# Redesigning a minibinder against a YbaB/EbfC family protein

The target, a YbaB/EbfC family DNA-binding protein from Streptosporangiaceae (possibly one domain of it): MTAQEDPTPYLDEEMRGLLAQFQADVRPLEELQESLDAVRGRGEAADGQVRAEVLPTGALGGLRIDPRAMRLGADAVAEAVLAAAGAAAEDLAAQMAGLMTTGLTPFADEVRRFTRD

The starting design, a 92-residue minibinder: RSEFFKKLLREFKDFWEDEIPKLIRDGSPDSRAEAFKKLKERLIFLMVENKEEIKEDKADFKKMLEDMMDVFVLIINEKGEGVDEFFERLLQ

Structure prediction before any mutation:
């Protein structure tokens, strides 16, 4: 039996029942992970002339600079990009915290085992 | 916990140490999804390899599965930090 193939058909009925119960228990965590993966943080600076989007990893995934922003000069545009990216990161963190709070509520006992002391 | 289930936990712990931390340290969404997939696939493999012994004490195996849920929570909640301590506690 190779690990790359689904070995579920090789289990008898009793073992498939145990596996099904486990998979049902894990399913909400899989859904939470999928939701976390879909989140994007968005931020703006320079009166909306610079807009940033960050991916769940925190990496910058999108950047739009209005042509009007070029009148500000290179240093000011660079500062606006950093500010927009920072705002996007804060937005991402807030959305992820909300999803974690809601999504982990069913697993409060598991979470408490790992909290301090 | 019986010596048999401690053996299963050690095999799962070894799999974790070899395969999973690199995936979840990357931080990408695909890496965490792959970690969940690999953990589930490993569990199924161990169930097939050890099905006769597991069937001798299904209640203890079910308890072990419930404890293993903590690994999945740790991947989401703590990016895998604390999994080593988790296995150490279960293997005592």

The site was mostly helical. Along it ran a hydrophobic stripe formed by the target's L11, M15, L18, L19, F22, V26, L29 and L32, with M100, L104, F107 and F114 alongside. Charged target residues bordered it, including D12, E14, D25, E30, D37, E110 and R113. The binder met this surface mainly with its second and third helices.

All structures and binding changes here were computed by a model that judges predicted interfaces, and none was measured. Each variant was made from, and compared with, the best design so far, called the template.

## 1. P29L and K40R

Both swaps were in the binder's second helix, where P29 rested on the target's D37 and K40 formed a salt bridge with its E30. Predicted binding was weaker, and the template stayed.

The variant could not be placed reliably, so its contacts are unknown. Losing proline's rigidity or changing the salt bridge's geometry might each have mattered.

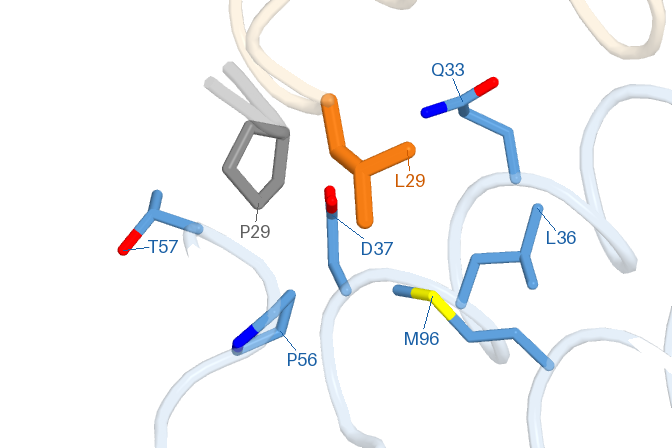
P29L near the target's Q33, L36 and D37, with the old side chain in gray, the new one in orange and target residues in blue. In every panel, a dashed line is a polar contact in that particular model; the text follows the consensus of the predictions, so the two can differ.

## 2. N77S

In the third helix, N77 lay against the target's M100 and L104. Shortening it to serine left the prediction about level, and the swap was not kept.

S77 only grazed those residues, which suggests that asparagine's contact with this greasy patch contributed little.

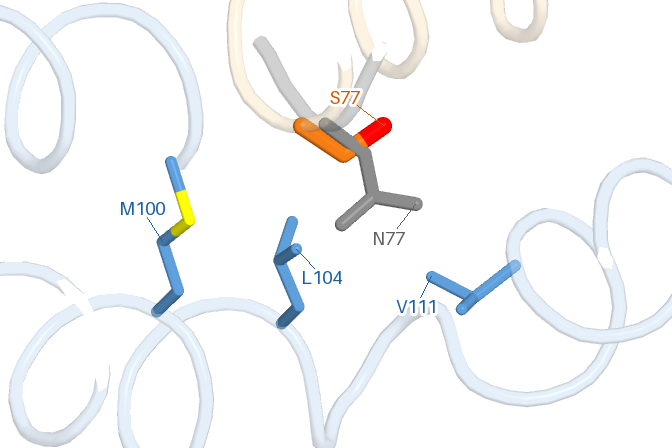
N77S beside the target's M100, L104 and V111.

## 3. M47V

M47, in the second helix, pressed on the target's M15 and L19. With valine there, the modelled interaction got stronger, and this variant became the template.

V47 touched the target's L11 instead. The binder's K58 and F61 picked up contact with M15, and K58 took over from K55 in pairing with the target's D12. A compact side chain may have let its neighbours settle better around M15.

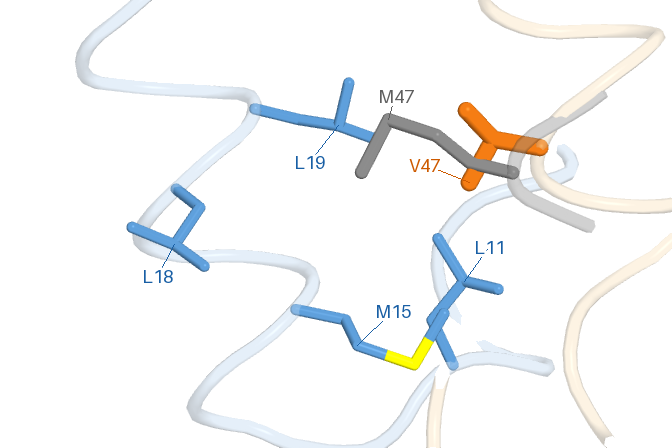
M47V among the target's L11, M15, L18 and L19.

## 4. F61I and L74F

These swaps lay far apart on the third helix. F61 covered the target's M15, L18 and L19, while L74 met its F114. The variant was a far poorer predicted binder and was dropped.

No trustworthy pose emerged. Isoleucine may have been too short to replace the ring, or phenylalanine too bulky beside F114, and the two effects could not be separated.

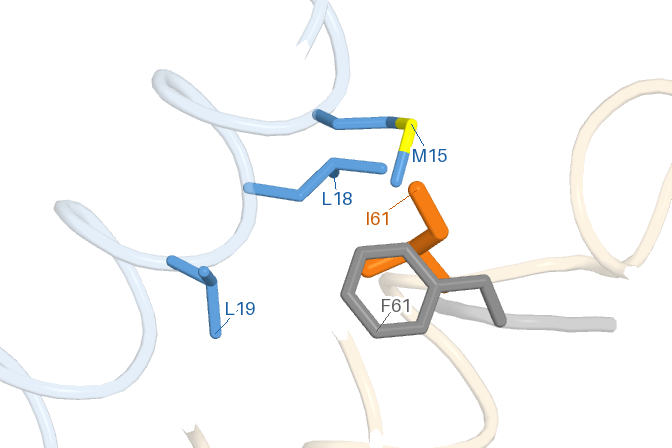
F61I by the target's M15, L18 and L19, with the variant laid onto the earlier design's pose.

## 5. A33K and D70V

A33, in the second helix, skimmed the target's Q33 and D37. D70, in the third, touched the target's F114 and formed a salt bridge with its R113, but also sat against the like-charged E110. This variant came out ahead in the prediction, and both swaps were carried forward.

K33 reached the target's E34, while V70 kept contact with E110 and F114. Removing a repulsion and offering F114 a hydrophobic partner plausibly outweighed the lost salt bridge, though lysine near an acidic patch may also have helped.

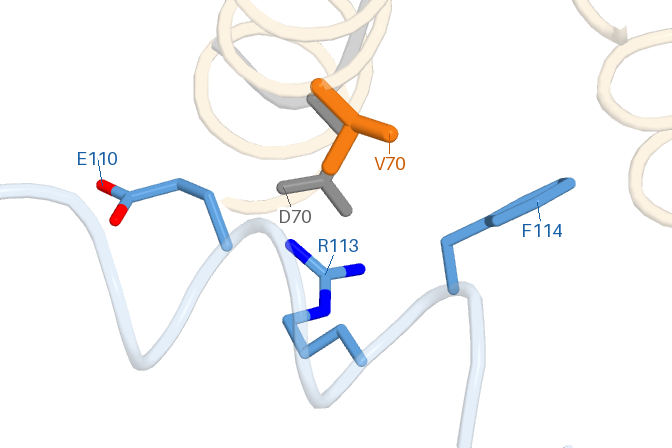
D70V next to the target's E110, R113 and F114.

## 6. I44V, E66D and M69K

I44, in the second helix, brushed the target's P7, T8 and Q23. In the third helix, E66 grazed the target's R113, and M69 lay across its F22, D25, V26 and F107. Predicted binding was stronger, so all three swaps entered the template.

K69 gave up F107 but kept the other contacts and formed a salt bridge with D25. Lysine suits such a boundary, with a hydrocarbon stem for packing and a charged tip for the acid. That is an appealing explanation, but V44 also settled onto P7, so the credit remains uncertain. D66 still hardly met R113.

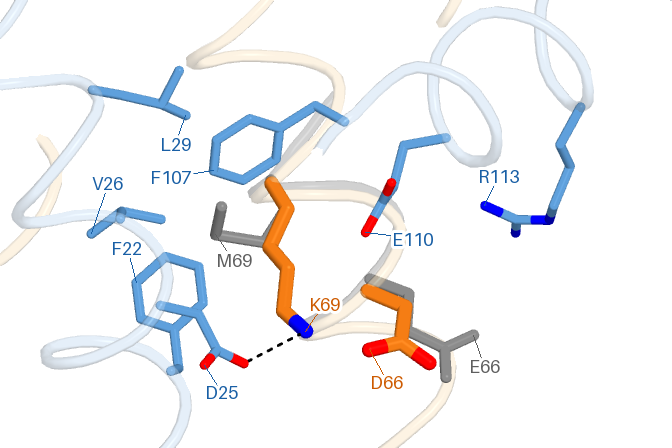
M69K and E66D with the target's F22, D25, V26, F107 and R113.

## 7. K51L, F61I and F86V

K51, in the second helix, touched the target's L11. F61 spanned the target's M15, L18 and L19, and F86, in the fourth helix, leaned on its F114. The modelled interaction got much weaker, and the template was unchanged.

L51 added contact with M15 and V86 still reached F114, but I61 had no stable hold on the target. Both variants containing F61I had now fallen sharply in the prediction, which points to a need for the ring, although neither isolated that swap.

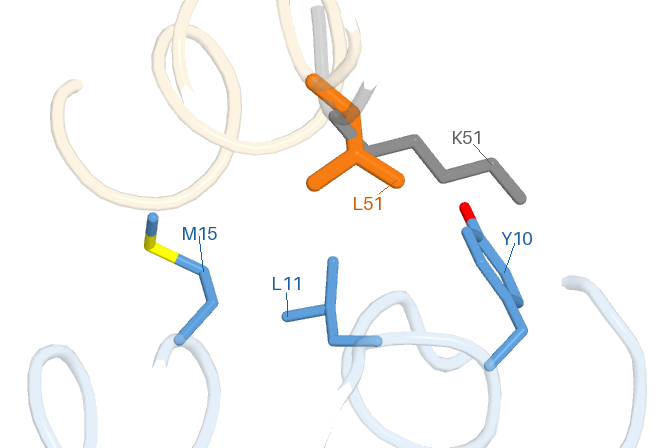
K51L beside the target's Y10, L11 and M15.

## 8. F72Y and V73E

These third-helix neighbours faced hydrophobic target residues: F72 sat on F22 and V26, and V73 on L29, F107 and V111. The variant came out behind in the prediction and was set aside.

Y72 kept the old contacts and added the target's E30, while E73 held only F107. Putting a carboxylate among greasy side chains was probably costly, though tyrosine's hydroxyl may have played a part.

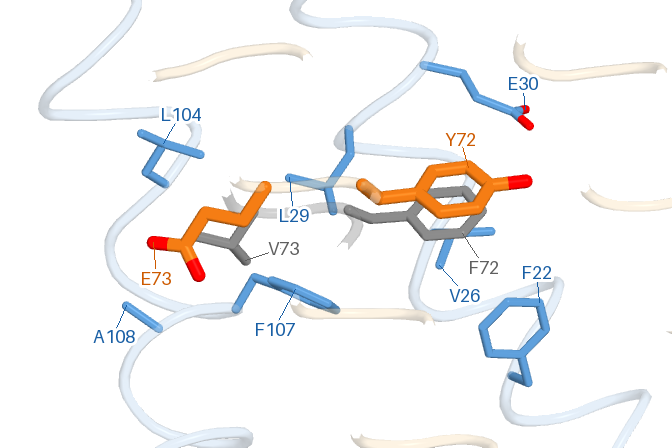
V73E and F72Y facing the target's F22, V26, L29, E30 and F107.

## 9. D66N

The binder's D66 only just reached the target's R113. Replacing it with neutral asparagine made no real difference to predicted binding, so aspartate stayed.

N66 remained on the fringe, close to the target's E110 and R113. Charge at this position apparently counted for little.

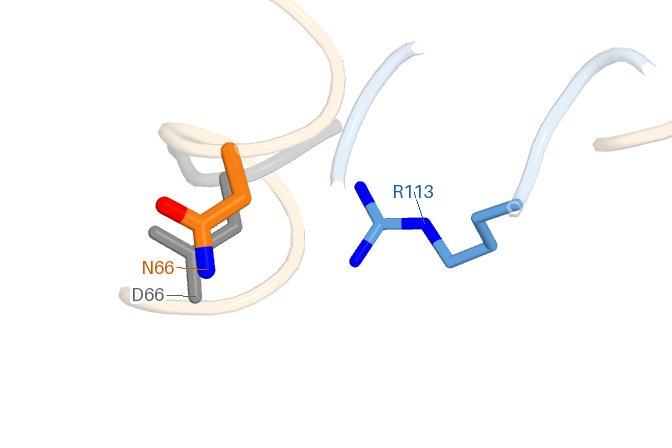
D66N near the target's R113.

## 10. M68F, I76M and F86I

In the third helix, M68 touched the target's F22, and I76 its L29, L32 and M100. F86 rested on the target's F114. Together the swaps gave a poorer predicted binder, and none was kept.

F68 and I86 retained their partners, while M76 traded M100 for the target's Q33. Nearby, the binder's R32 lost its salt bridge to D37, and its F36 lost contact with Q33. The longer methionine may have disturbed this end of the interface, but the other swaps could share the blame.

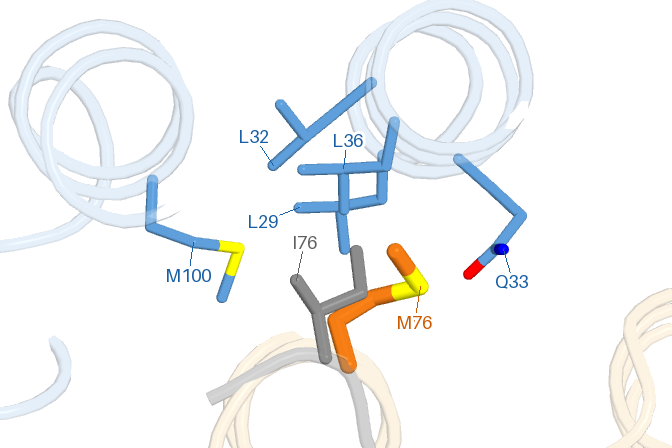
I76M among the target's L29, L32, Q33, L36 and M100.

## 11. K58Y

K58, early in the third helix, formed salt bridges with the target's D12 and E14 and lay against its M15. With tyrosine there, predicted binding was essentially unchanged, and the template kept lysine.

Y58 hydrogen-bonded to D12 and covered the target's E14, M15 and L18. The extra packing and hydrogen bond seem to have roughly repaid the lost charge pairing.

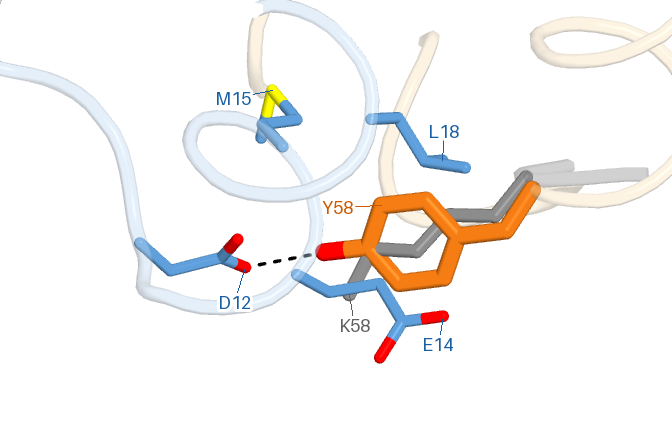
K58Y with the target's D12, E14, M15 and L18.

## 12. V47P and F86I

In the template, V47 contacted the target's L11 and L19, and F86 its F114. The modelled interaction got weaker with these swaps, and both were discarded.

P47 touched M15 and L19 but left L11, as did the binder's K51, while I86 stayed on F114. Proline lacks the backbone hydrogen a helix needs and may have distorted the second helix. However, F86I was also present in variant 10, so it could have contributed.

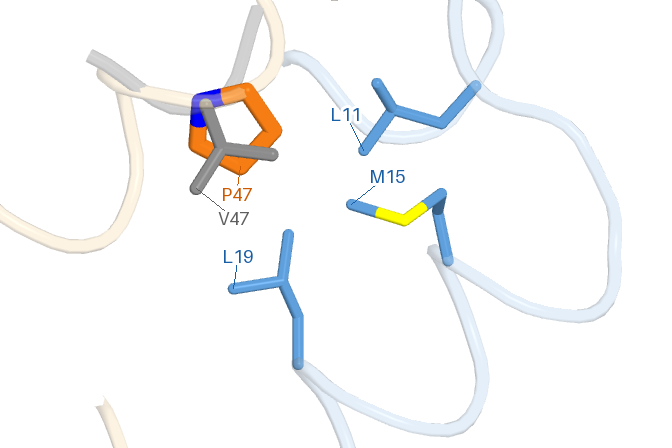
V47P by the target's L11, M15 and L19.

## 13. K33H and L43M

Both positions were on the second helix. K33 made only glancing contact with the target's E34 in this template, while L43 nestled against its L19 and F22. Predicted binding was weaker, leaving the template in place.

H33 lay on E34, and M43 kept F22 but lost L19. Leucine's branched tip may bridge those two residues better than methionine's flexible chain, although the loss of lysine's charge could also have mattered.

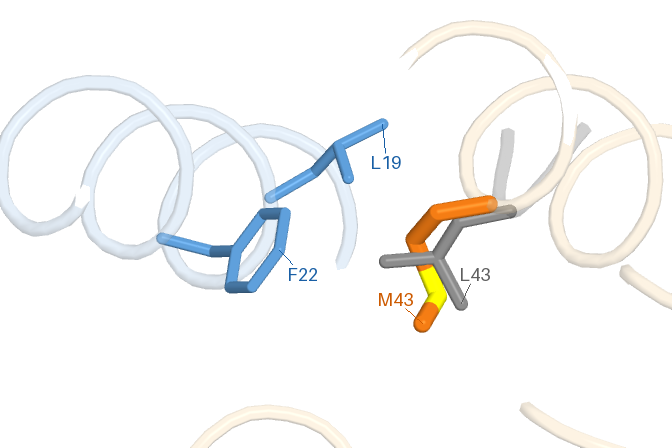
L43M against the target's L19 and F22.

## 14. I76V

This swap trimmed one carbon from the binder's I76, which touched the target's L29, L32 and M100. The result was a better predicted binder, and it became the template.

V76 kept L29 and L32 and let go of M100. Further along, the binder's V70, V73 and E78 gained contacts with the target's R113, E110 and F114 respectively, while F86 and R89 lost theirs with F114. The smaller side chain may have let the third helix seat better, which would also fit the result with the longer methionine.

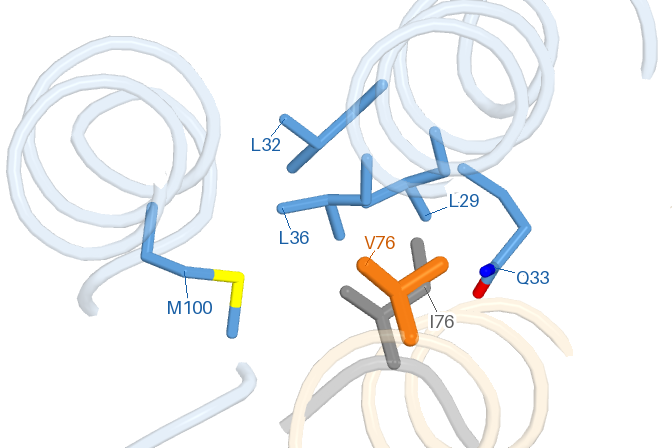
I76V among the target's L29, L32, Q33, L36 and M100.

## 15. K63E

K63, in the third helix, had no lasting contact with the target. Reversing its charge left the modelled interaction about where it was, and the swap was not adopted.

E63 found no partner either, so the position was probably too far from the target to matter.

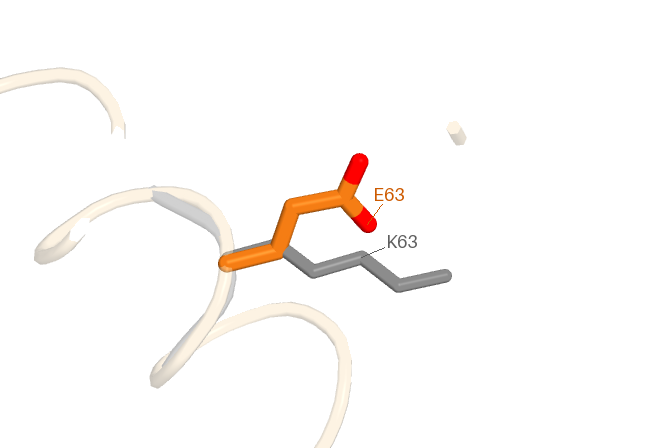
K63E, with no target residue close enough to be drawn.

## 16. E19N and L90M

The binder's E19, in the first helix, made no consistent target contact, and L90, in the fourth, skimmed the target's R113. The variant came out roughly even in the prediction, so the template stood.

N19 and M90 were just as peripheral. The binder's E78 lost contact with the target's F114, at no evident cost.

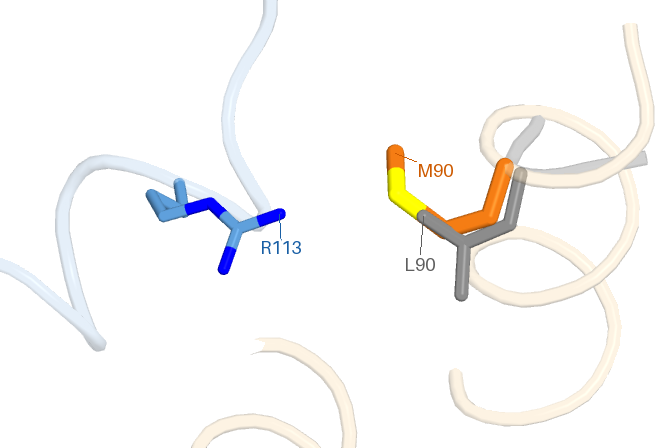
L90M near the target's R113.

## 17. L43V

This swap shortened the binder's L43, which bridged the target's L19 and F22. Predicted binding was far weaker, and leucine was retained.

The model found no dependable pose. Valine probably could not reach far enough into the hydrophobic stripe, and it also favors helices less than leucine does. With no other swap present, the predicted loss belonged to this position.

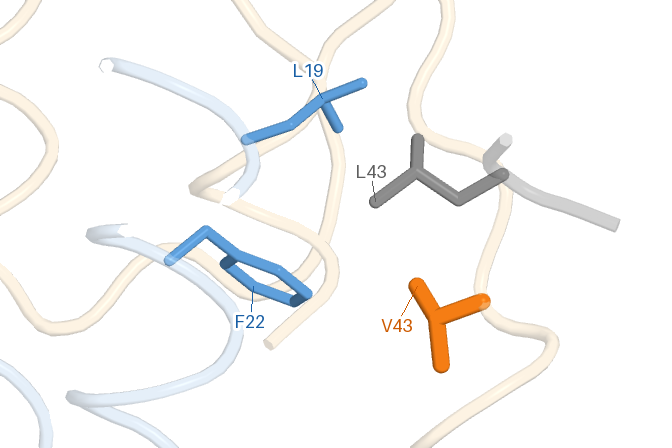
L43V by the target's L19 and F22, with the variant laid onto the earlier design's pose.

## The final design

The best design overall was variant 14: RSEFFKKLLREFKDFWEDEIPKLIRDGSPDSRKEAFKKLKERLVFLVVENKEEIKEDKADFKKMLDDMKVVFVLIVNEKGEGVDEFFERLLQ

It carried A33K, I44V, M47V, E66D, M69K, D70V and I76V. It was a far better predicted binder than the start, and its interface was modelled with confidence.

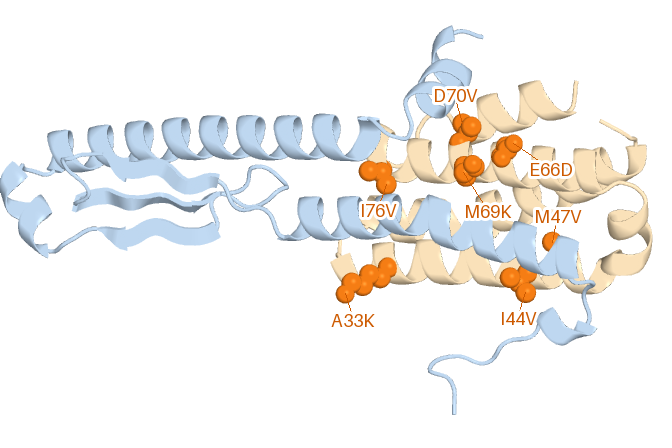
The final complex, with the target in pale blue, the binder in pale orange and side chains that differ from the start as orange spheres.

## What this target wants

The predictions favored hydrophobic side chains of well-matched size along the target's stripe. The clearest case was the binder's L43, on the target's L19 and F22. F61, over the target's M15, L18 and L19, and V73, by its L29 and F107, also looked important, though neither was changed alone. Smaller was better at binder positions 47 and 76, where valine improved the prediction by itself.

At the borders, the favored designs had K69 paired with the target's D25, K33 near its E34, and an uncharged V70 between its E110 and F114, although these all arrived in combinations. Binder position 58 accepted lysine or tyrosine, and the swaps tried at 19, 63, 66, 77 and 90 made little difference.

The predictions argued most firmly against shortening the binder's L43. More tentatively, they disfavored removing the ring at 61, putting an acid at 73, placing proline at 47 and lengthening the side chain at 76.